Engineer: A tryptophan sits beside an arginine on one loop of this site, which is otherwise rich in acidic residues. The target is the bacterial aminoglycoside N(6')-acetyltransferase type 1, and the binder is a nanobody, numbered sequentially rather than by an antibody scheme.

Target: MSATHPYSFRKATPDDLALLAAWQAHPHVREWWGSAEPYDAADLADPRVTRCIVSIHGRPFAFMQDYTVHGWTDHHFVDLPKGARGIDQYIGEPELLGLGHGSAFIGARMQVLFDQGAPVIATDPHPDNARAIAVYRKLGFASAGPPQETRWGLILPMLARR

Starting nanobody: QVQLQQSGGGLVQAGGSLRLSCAASGRTFSITAVGWFRQAPGKEREFVGGIRLYNDRITYADSVRGRFTISRDDAKATVYLQMNSLKPEDTAVYYCATSSGRYGSTREANMEIWGQGTQVTVSS

Here is the predicted structure of the unmutated complex.
Amino acid sequence: MSATHPYSFRKATPDDLALLAAWQAHPHVREWWGSAEPYDAADLADPRVTRCIVSIHGRPFAFMQDYTVHGWTDHHFVDLPKGARGIDQYIGEPELLGLGHGSAFIGARMQVLFDQGAPVIATDPHPDNARAIAVYRKLGFASAGPPQETRWGLILPMLARR
Amino acid sequence: QVQLQQSGGGLVQAGGSLRLSCAASGRTFSITAVGWFRQAPGKEREFVGGIRLYNDRITYADSVRGRFTISRDDAKATVYLQMNSLKPEDTAVYYCATSSGRYGSTREANMEIWGQGTQVTVSS
Repeated sequence: MSATHPYSFRKATPDDLALLAAWQAHPHVREWWGSAEPYDAADLADPRVTRCIVSIHGRPFAFMQDYTVHGWTDHHFVDLPKGARGIDQYIGEPELLGLGHGSAFIGARMQVLFDQGAPVIATDPHPDNARAIAVYRKLGFASAGPPQETRWGLILPMLARR
Repeated sequence: QVQLQQSGGGLVQAGGSLRLSCAASGRTFSITAVGWFRQAPGKEREFVGGIRLYNDRITYADSVRGRFTISRDDAKATVYLQMNSLKPEDTAVYYCATSSGRYGSTREANMEIWGQGTQVTVSS
């Protein structure tokens, strides 16, 4: 049985687009998420990606997505076993940074994905993002190879197995 | 160090077709989005359409939707703009531009590298 936690994950809807755009405009999000185009309703409907609003005690504060690694042409994780999921996330609310929420909500979501049958979870932070890498290592991720240039930028491939 | 080579413009009669090419060289792995823009004499440059390469998401300006098609050939590091049912008001210099970053942006303000432009002239 999974441990009880205060986080809830709900699928993002078009009503969340303004919140997501506001979060993506924060400097701490733009640092590693980049100058991404704001999402629209068609982005939220992409069946390859589950996009979630993460709340703590009912307060939305973070964004997390998981995706099939096999849904993308020439993806750097395509050789992983069938059912592998990639993950990406950020804390949107700046006042909640540095309080341990990242490792906690990411770990909670990983448990859900493993329970749903994912044999491995992958992540690909920028190799200079030492904070994210440290969080992933605490969660059981290990580097799966050297940093590499990809269509998604310069990344450090990291894997966690069930 | 990305460079863009544009090709494919010219003169065509109304109702005709042209295909524009935008070929990238250098560190092409860094390109995550490509946009097409156009500028008619005396007018502001305007968005025509764009593609975010990571998810193949393509968007078009309303004025060209249904007539123009964006496609890509990754082996050649090239993006195409197929322009059908051309009208005299499509006459402009067409530019391709690229942005970088994890998820890419087709917004003009986020474009980092610009092609030199190619003239498209549509006669009535």

Analyst: Nothing here is measured in a lab: structures and outcomes alike are computed predictions. Each step is compared with the parent sequence, meaning the best design so far.

Engineer: The first substitution is Tyr54 to Phe, in the nanobody's CDR2. The tyrosine rests against target Trp152. What happens?

Analyst: The variant is predicted to bind worse, and it has no reliable placement on the target. Phenylalanine keeps the ring and lacks only the hydroxyl, so that polar group probably contributes.

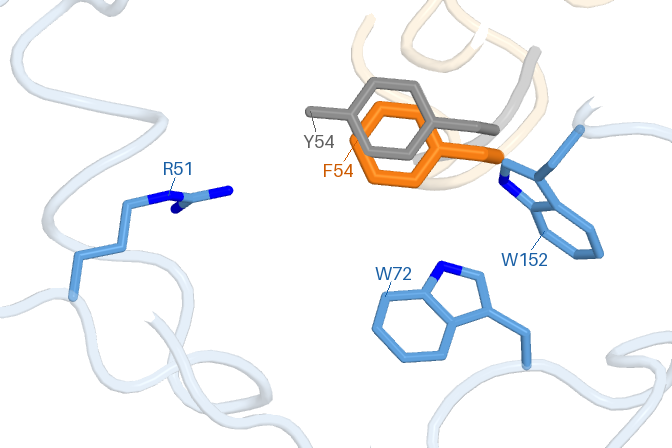
Tyr54 to Phe, with the old side chain gray, the new one orange, and target Arg51, Trp72 and Trp152 blue. Here and below, any dashes link polar atoms that lie close in one sampled model; only those that persist from model to model count as bonds in the text.

Engineer: What about Arg52 to Lys, Tyr54 to Arg and Glu112 to Asp together? Arg52, in CDR2, lies against target Glu37 and forms a salt bridge with target Asp43. Tyr54 meets target Trp152, while Glu112, in CDR3, has no consistent partner.

Analyst: The modelled interface deteriorates sharply, leaving no trustworthy pose. The CDR2 substitutions are the likelier causes because they replace contacting residues, but this step cannot separate them.

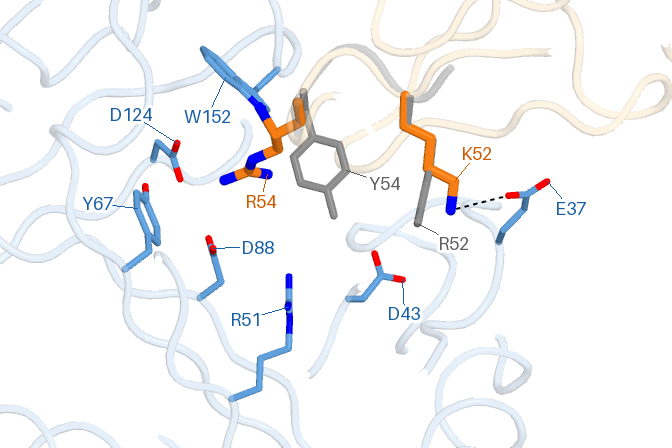
Tyr54 to Arg and Arg52 to Lys, with target residues including Glu37, Asp43 and Trp152.

Engineer: Next come Ile58 to Thr, Tyr103 to Phe and Thr106 to Leu. Ile58, in CDR2, makes no lasting contact. In CDR3, Tyr103 touches target Trp33 and hydrogen-bonds to target Asp88, and Thr106 hydrogen-bonds to target Glu37 through backbone and side chain.

Analyst: That combination comes out behind in the prediction, and its contacts are uncertain. Both CDR3 substitutions remove a hydroxyl that bonds to an acidic residue, a plausible cost, though neither is isolated.

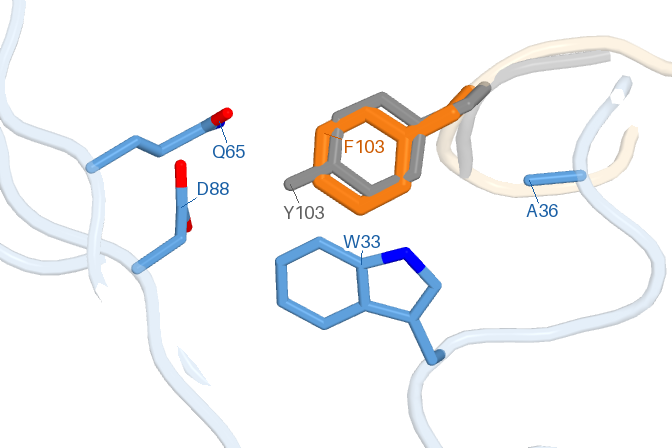
Tyr103 to Phe, with target Trp33, Ala36, Gln65 and Asp88.

Engineer: How does Asp56 to Glu fare? This CDR2 aspartate has no regular contact with the target.

Analyst: It is predicted to bind better, and the variant becomes the parent sequence. Glu56 hydrogen-bonds to target Thr73, probably because the extra methylene gives the carboxylate enough reach. Elsewhere, binder Ser105 settles against target Glu37, and binder Asn110 bonds to the backbone of target Ser35.

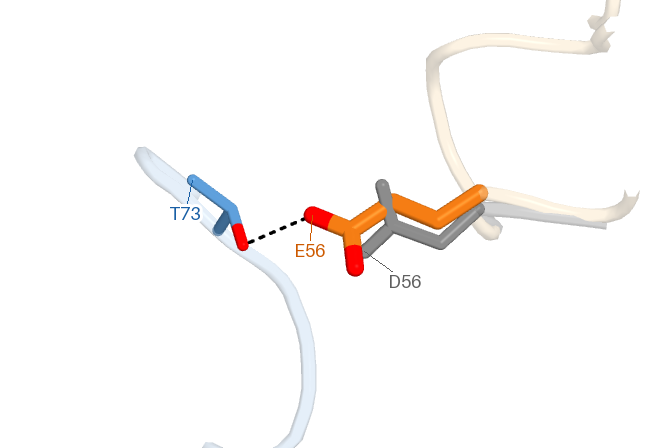
Asp56 to Glu, with target Thr73.

Engineer: And Arg102 to Pro, in CDR3? The arginine forms salt bridges with target Asp88 and Asp124, and hydrogen-bonds to the latter's backbone.

Analyst: This is predicted to destabilize the complex severely, with no dependable pose. Proline cannot pair with those acids and also restricts the backbone, so both charge and loop shape could be involved.

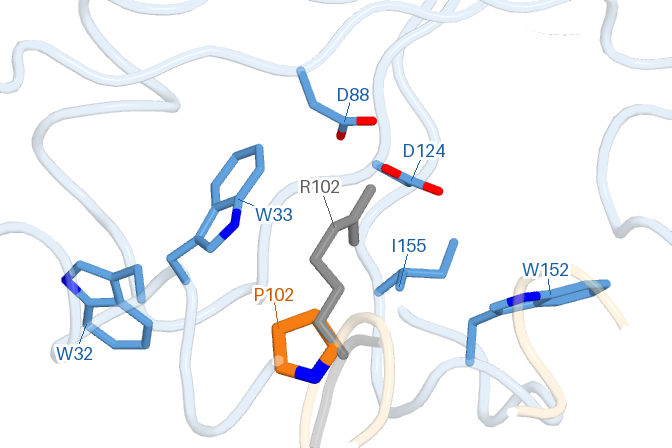
Arg102 to Pro, with target residues including Trp33, Asp88 and Asp124.

Engineer: What does Tyr54 to Trp do? In the current parent sequence, the tyrosine touches both Trp72 and Trp152 of the target.

Analyst: The modelled interface deteriorates. Trp54 keeps contact with target Trp152 but loses target Trp72, suggesting that the bulkier ring fits this aromatic patch less well.

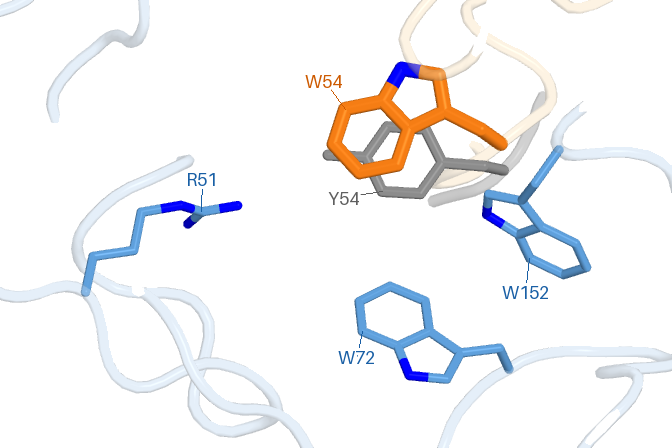
Tyr54 to Trp, with target Arg51, Trp72 and Trp152.

Engineer: Next door in CDR2 is Leu53 to Pro. The leucine only grazes target Arg151.

Analyst: The variant is predicted to bind worse. Proline still grazes that arginine, but other contacts shift. Binder Arg27 and Arg52 lose their salt bridges to target Glu149 and Asp43, respectively, and binder Tyr54 leaves target Trp72. New contacts, including a salt bridge from binder Glu56 to target Arg151, apparently fail to compensate. Proline may be reshaping the loop.

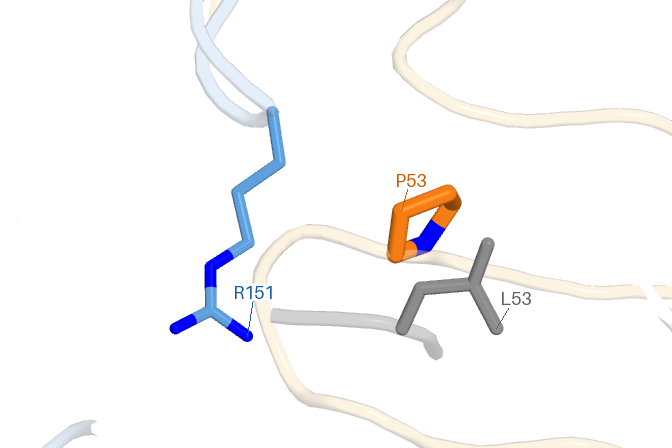
Leu53 to Pro, with target Arg151.

Engineer: What about Arg57 to Lys? This CDR2 arginine forms salt bridges with target Asp40 and Asp43.

Analyst: It comes out behind in the prediction. Lysine keeps both bridges, so the local contacts don't explain the result. Farther away, binder Tyr103 loses contact with target Trp152, as does binder Ser105 with target Glu37.

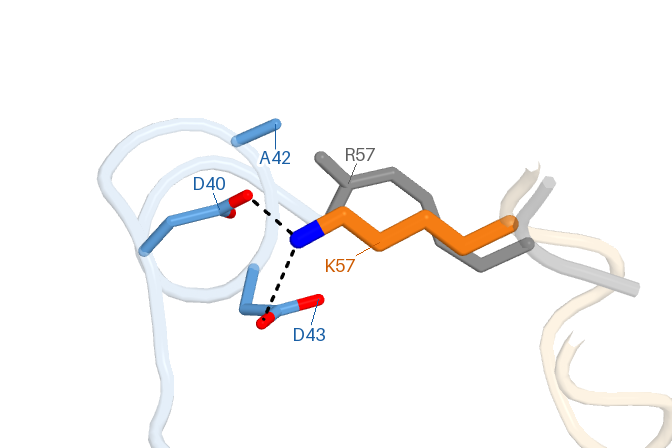
Arg57 to Lys, with target Asp40, Ala42 and Asp43.

Engineer: Then there is Arg102 to Gln, replacing the binder arginine that pairs with target Asp88 and Asp124.

Analyst: That design is predicted to bind far worse and cannot be placed reliably. Glutamine can hydrogen-bond and lacks proline's backbone restriction, so the two results together point to a need for arginine's charge, reach or both.

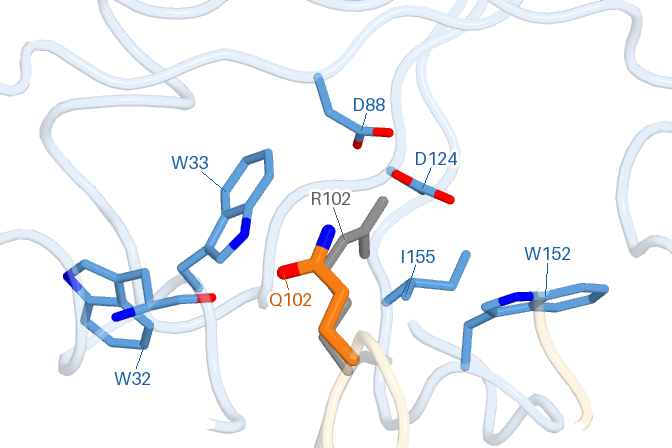
Arg102 to Gln, with target residues including Asp88, Asp124 and Trp152.

Engineer: And Tyr54 to Ala, where the binder's ring lies against target Trp72 and Trp152?

Analyst: The modelled interface deteriorates greatly, and no clear pose emerges. The penalty exceeds that for phenylalanine or tryptophan, which suggests that aromatic packing matters here and that tyrosine supplies it best.

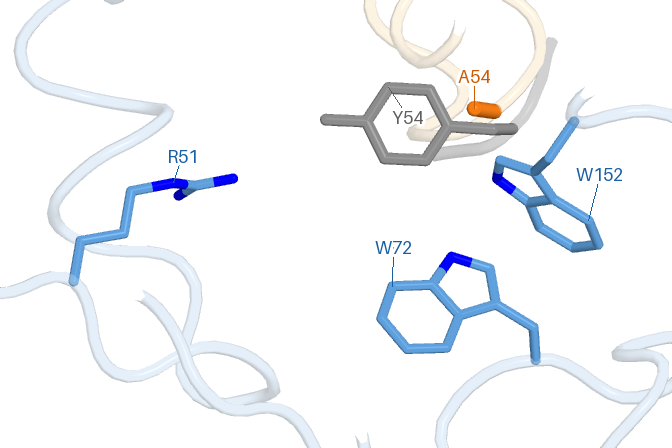
Tyr54 to Ala, with target Arg51, Trp72 and Trp152.

Engineer: The next step combines Phe29 to Tyr, Leu53 to Gln and Asn110 to Asp. Phe29, in CDR1, rests on target Glu149, and Leu53 brushes target Arg151. Asn110, in CDR3, touches target Ser35 and bonds to its backbone.

Analyst: Together they are predicted to stabilize the complex, and all three join Glu56 in the parent sequence. Tyr29 stays on target Glu149, Gln53 makes a backbone hydrogen bond to target Arg151, and Asp110 still touches target Ser35 without the hydrogen bond. Binder Tyr54 also gains a hydrogen bond to target Arg51. The added CDR2 bonds may explain the gain, but no single substitution can take the credit.

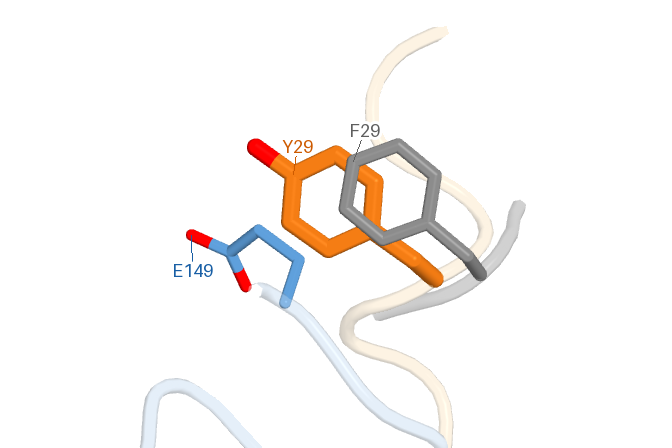
Phe29 to Tyr, with target Glu149.

Engineer: Now take Arg52 to Asn, Tyr103 to Leu and Ser105 to Lys. Here Arg52 pairs with target Glu37 and Asp43. Tyr103 lies against target Trp33, Asp88 and Trp152, and hydrogen-bonds to target Gln65 and Asp88. Ser105 touches target Ala36 and Glu37.

Analyst: This falls far behind in the prediction, with no credible pose to inspect. Losing the salt bridges, losing the tyrosine or crowding the serine's position could each contribute.

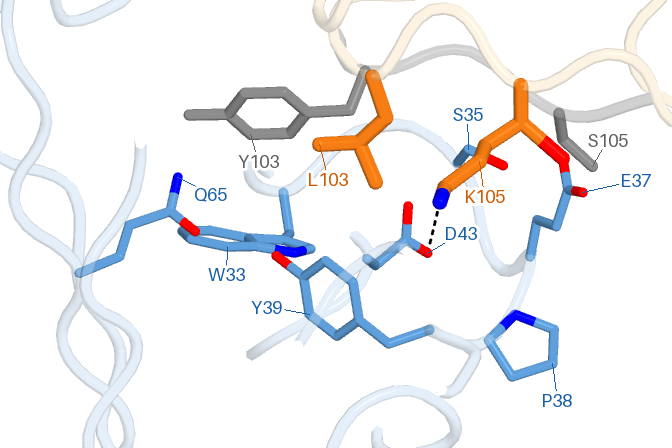
Tyr103 to Leu and Ser105 to Lys, with target residues including Trp33, Glu37 and Gln65.

Engineer: What of Asn55 to Asp, Arg102 to Phe and Gly104 to Lys? Asn55, in CDR2, skims target Asp43, Arg48 and Trp72. Arg102 bridges target Asp88 and Asp124, and Gly104 bonds backbone to backbone with target Glu37.

Analyst: The set is predicted to destabilize the complex greatly. Phe102 contacts target Gly34 and Ser35 instead of the acids, and Lys104 meets target Ala36 without glycine's backbone bond. Asp55 engages target Arg48 and Trp72 but puts negative charge near target Asp43. A displaced CDR3 and charge repulsion are both plausible causes.

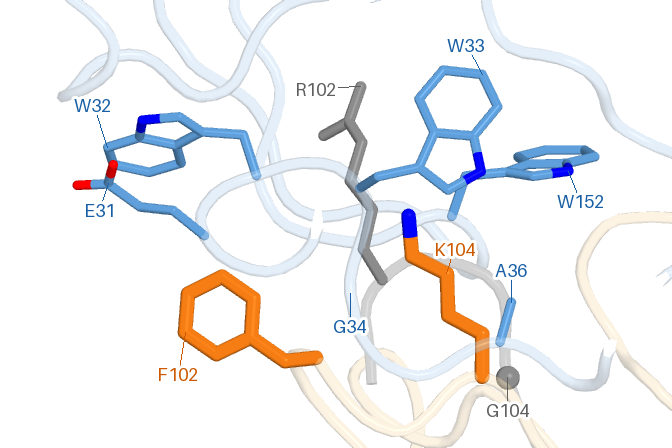
Arg102 to Phe and Gly104 to Lys, with the old binder laid onto the new pose near target Trp33, Gly34 and Ala36.

Engineer: How about Tyr54 to Arg, Asn55 to Pro and Tyr103 to Leu? Both binder tyrosines touch target tryptophans and make hydrogen bonds, while Asn55 has only its glancing contacts.

Analyst: The variant is predicted to bind much worse, and its placement is unresolved. Removing both rings from around target Trp152 probably costs packing, and proline may also strain CDR2.

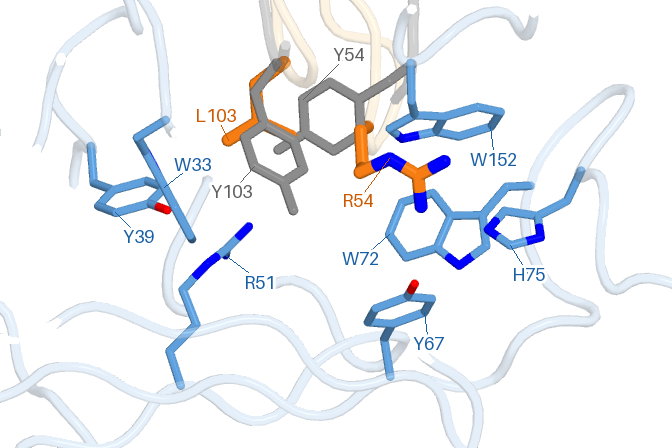
Tyr54 to Arg and Tyr103 to Leu, laid onto the earlier design's pose near target Trp33, Arg51, Trp72 and Trp152.

Engineer: What happens with Arg52 to Lys alone? The arginine lies along target Glu37 and forms salt bridges with it and with target Asp43.

Analyst: The modelled interface deteriorates sharply. Lysine holds target Glu37 but loses target Asp43. Binder Gly104 and Ser105 also lose their contacts with target Glu37, and binder Arg107 leaves target Pro38. Arginine's broad guanidinium group probably spans both acids in a way that helps seat CDR3.

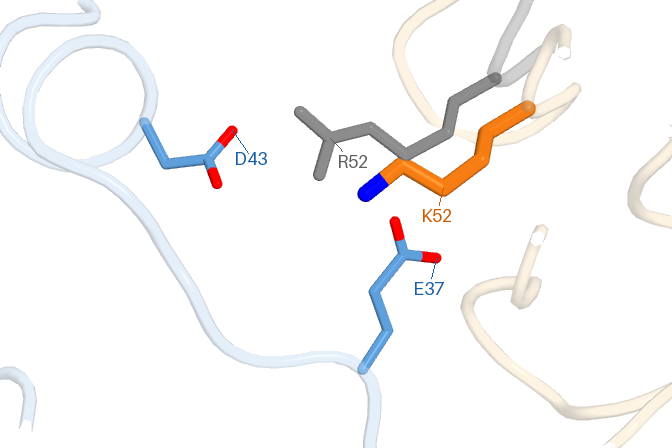
Arg52 to Lys, with target Glu37 and Asp43.

Engineer: And Arg107 to Ile? This CDR3 arginine leans on target Pro38.

Analyst: Predicted binding is essentially unchanged, so the parent sequence keeps arginine. Isoleucine touches target Glu37 and Pro38, suggesting that packing matters more than charge here. The salt bridge from the binder's framework Asp74 to target Arg151 disappears without an evident net cost.

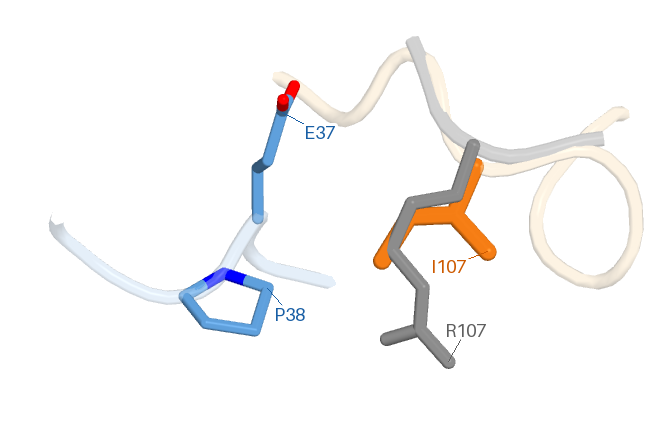
Arg107 to Ile, with target Glu37 and Pro38.

Engineer: Which design is best overall?

Analyst: It carries Phe29 to Tyr, Leu53 to Gln, Asp56 to Glu and Asn110 to Asp. It is predicted to bind far better than the starting nanobody, though confidence in the modelled interface is only moderate.

Final nanobody: QVQLQQSGGGLVQAGGSLRLSCAASGRTYSITAVGWFRQAPGKEREFVGGIRQYNERITYADSVRGRFTISRDDAKATVYLQMNSLKPEDTAVYYCATSSGRYGSTREADMEIWGQGTQVTVSS

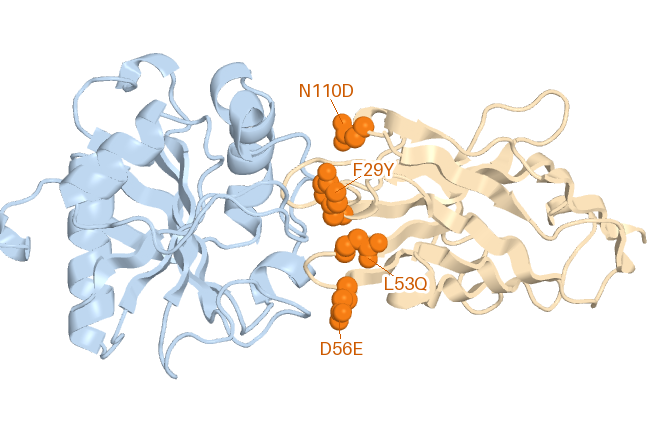
The whole final complex, with the target pale blue, the binder pale orange and the side chains that differ from the start as orange spheres.

Engineer: So what does this target want from a binder?

Analyst: The predictions favor arginines facing its paired acids: binder Arg102 at target Asp88 and Asp124, binder Arg52 at target Glu37 and Asp43, and binder Arg57 at target Asp40 and Asp43. They favor tyrosine at binder position 54, where it meets target Trp72 and Trp152 and bonds to target Arg51. The binder's Tyr103 and the small residues following it also look worth keeping, though that evidence comes only from combined substitutions.

Around this core, the predicted gains come from glutamate at binder position 56 and from binder Tyr29, Gln53 and Asp110 as a group, while position 107 tolerates isoleucine. The predictions argue against lysine at binder position 52 or 57, proline at 53, a neutral residue at 102, and replacing Tyr54 even with another aromatic side chain.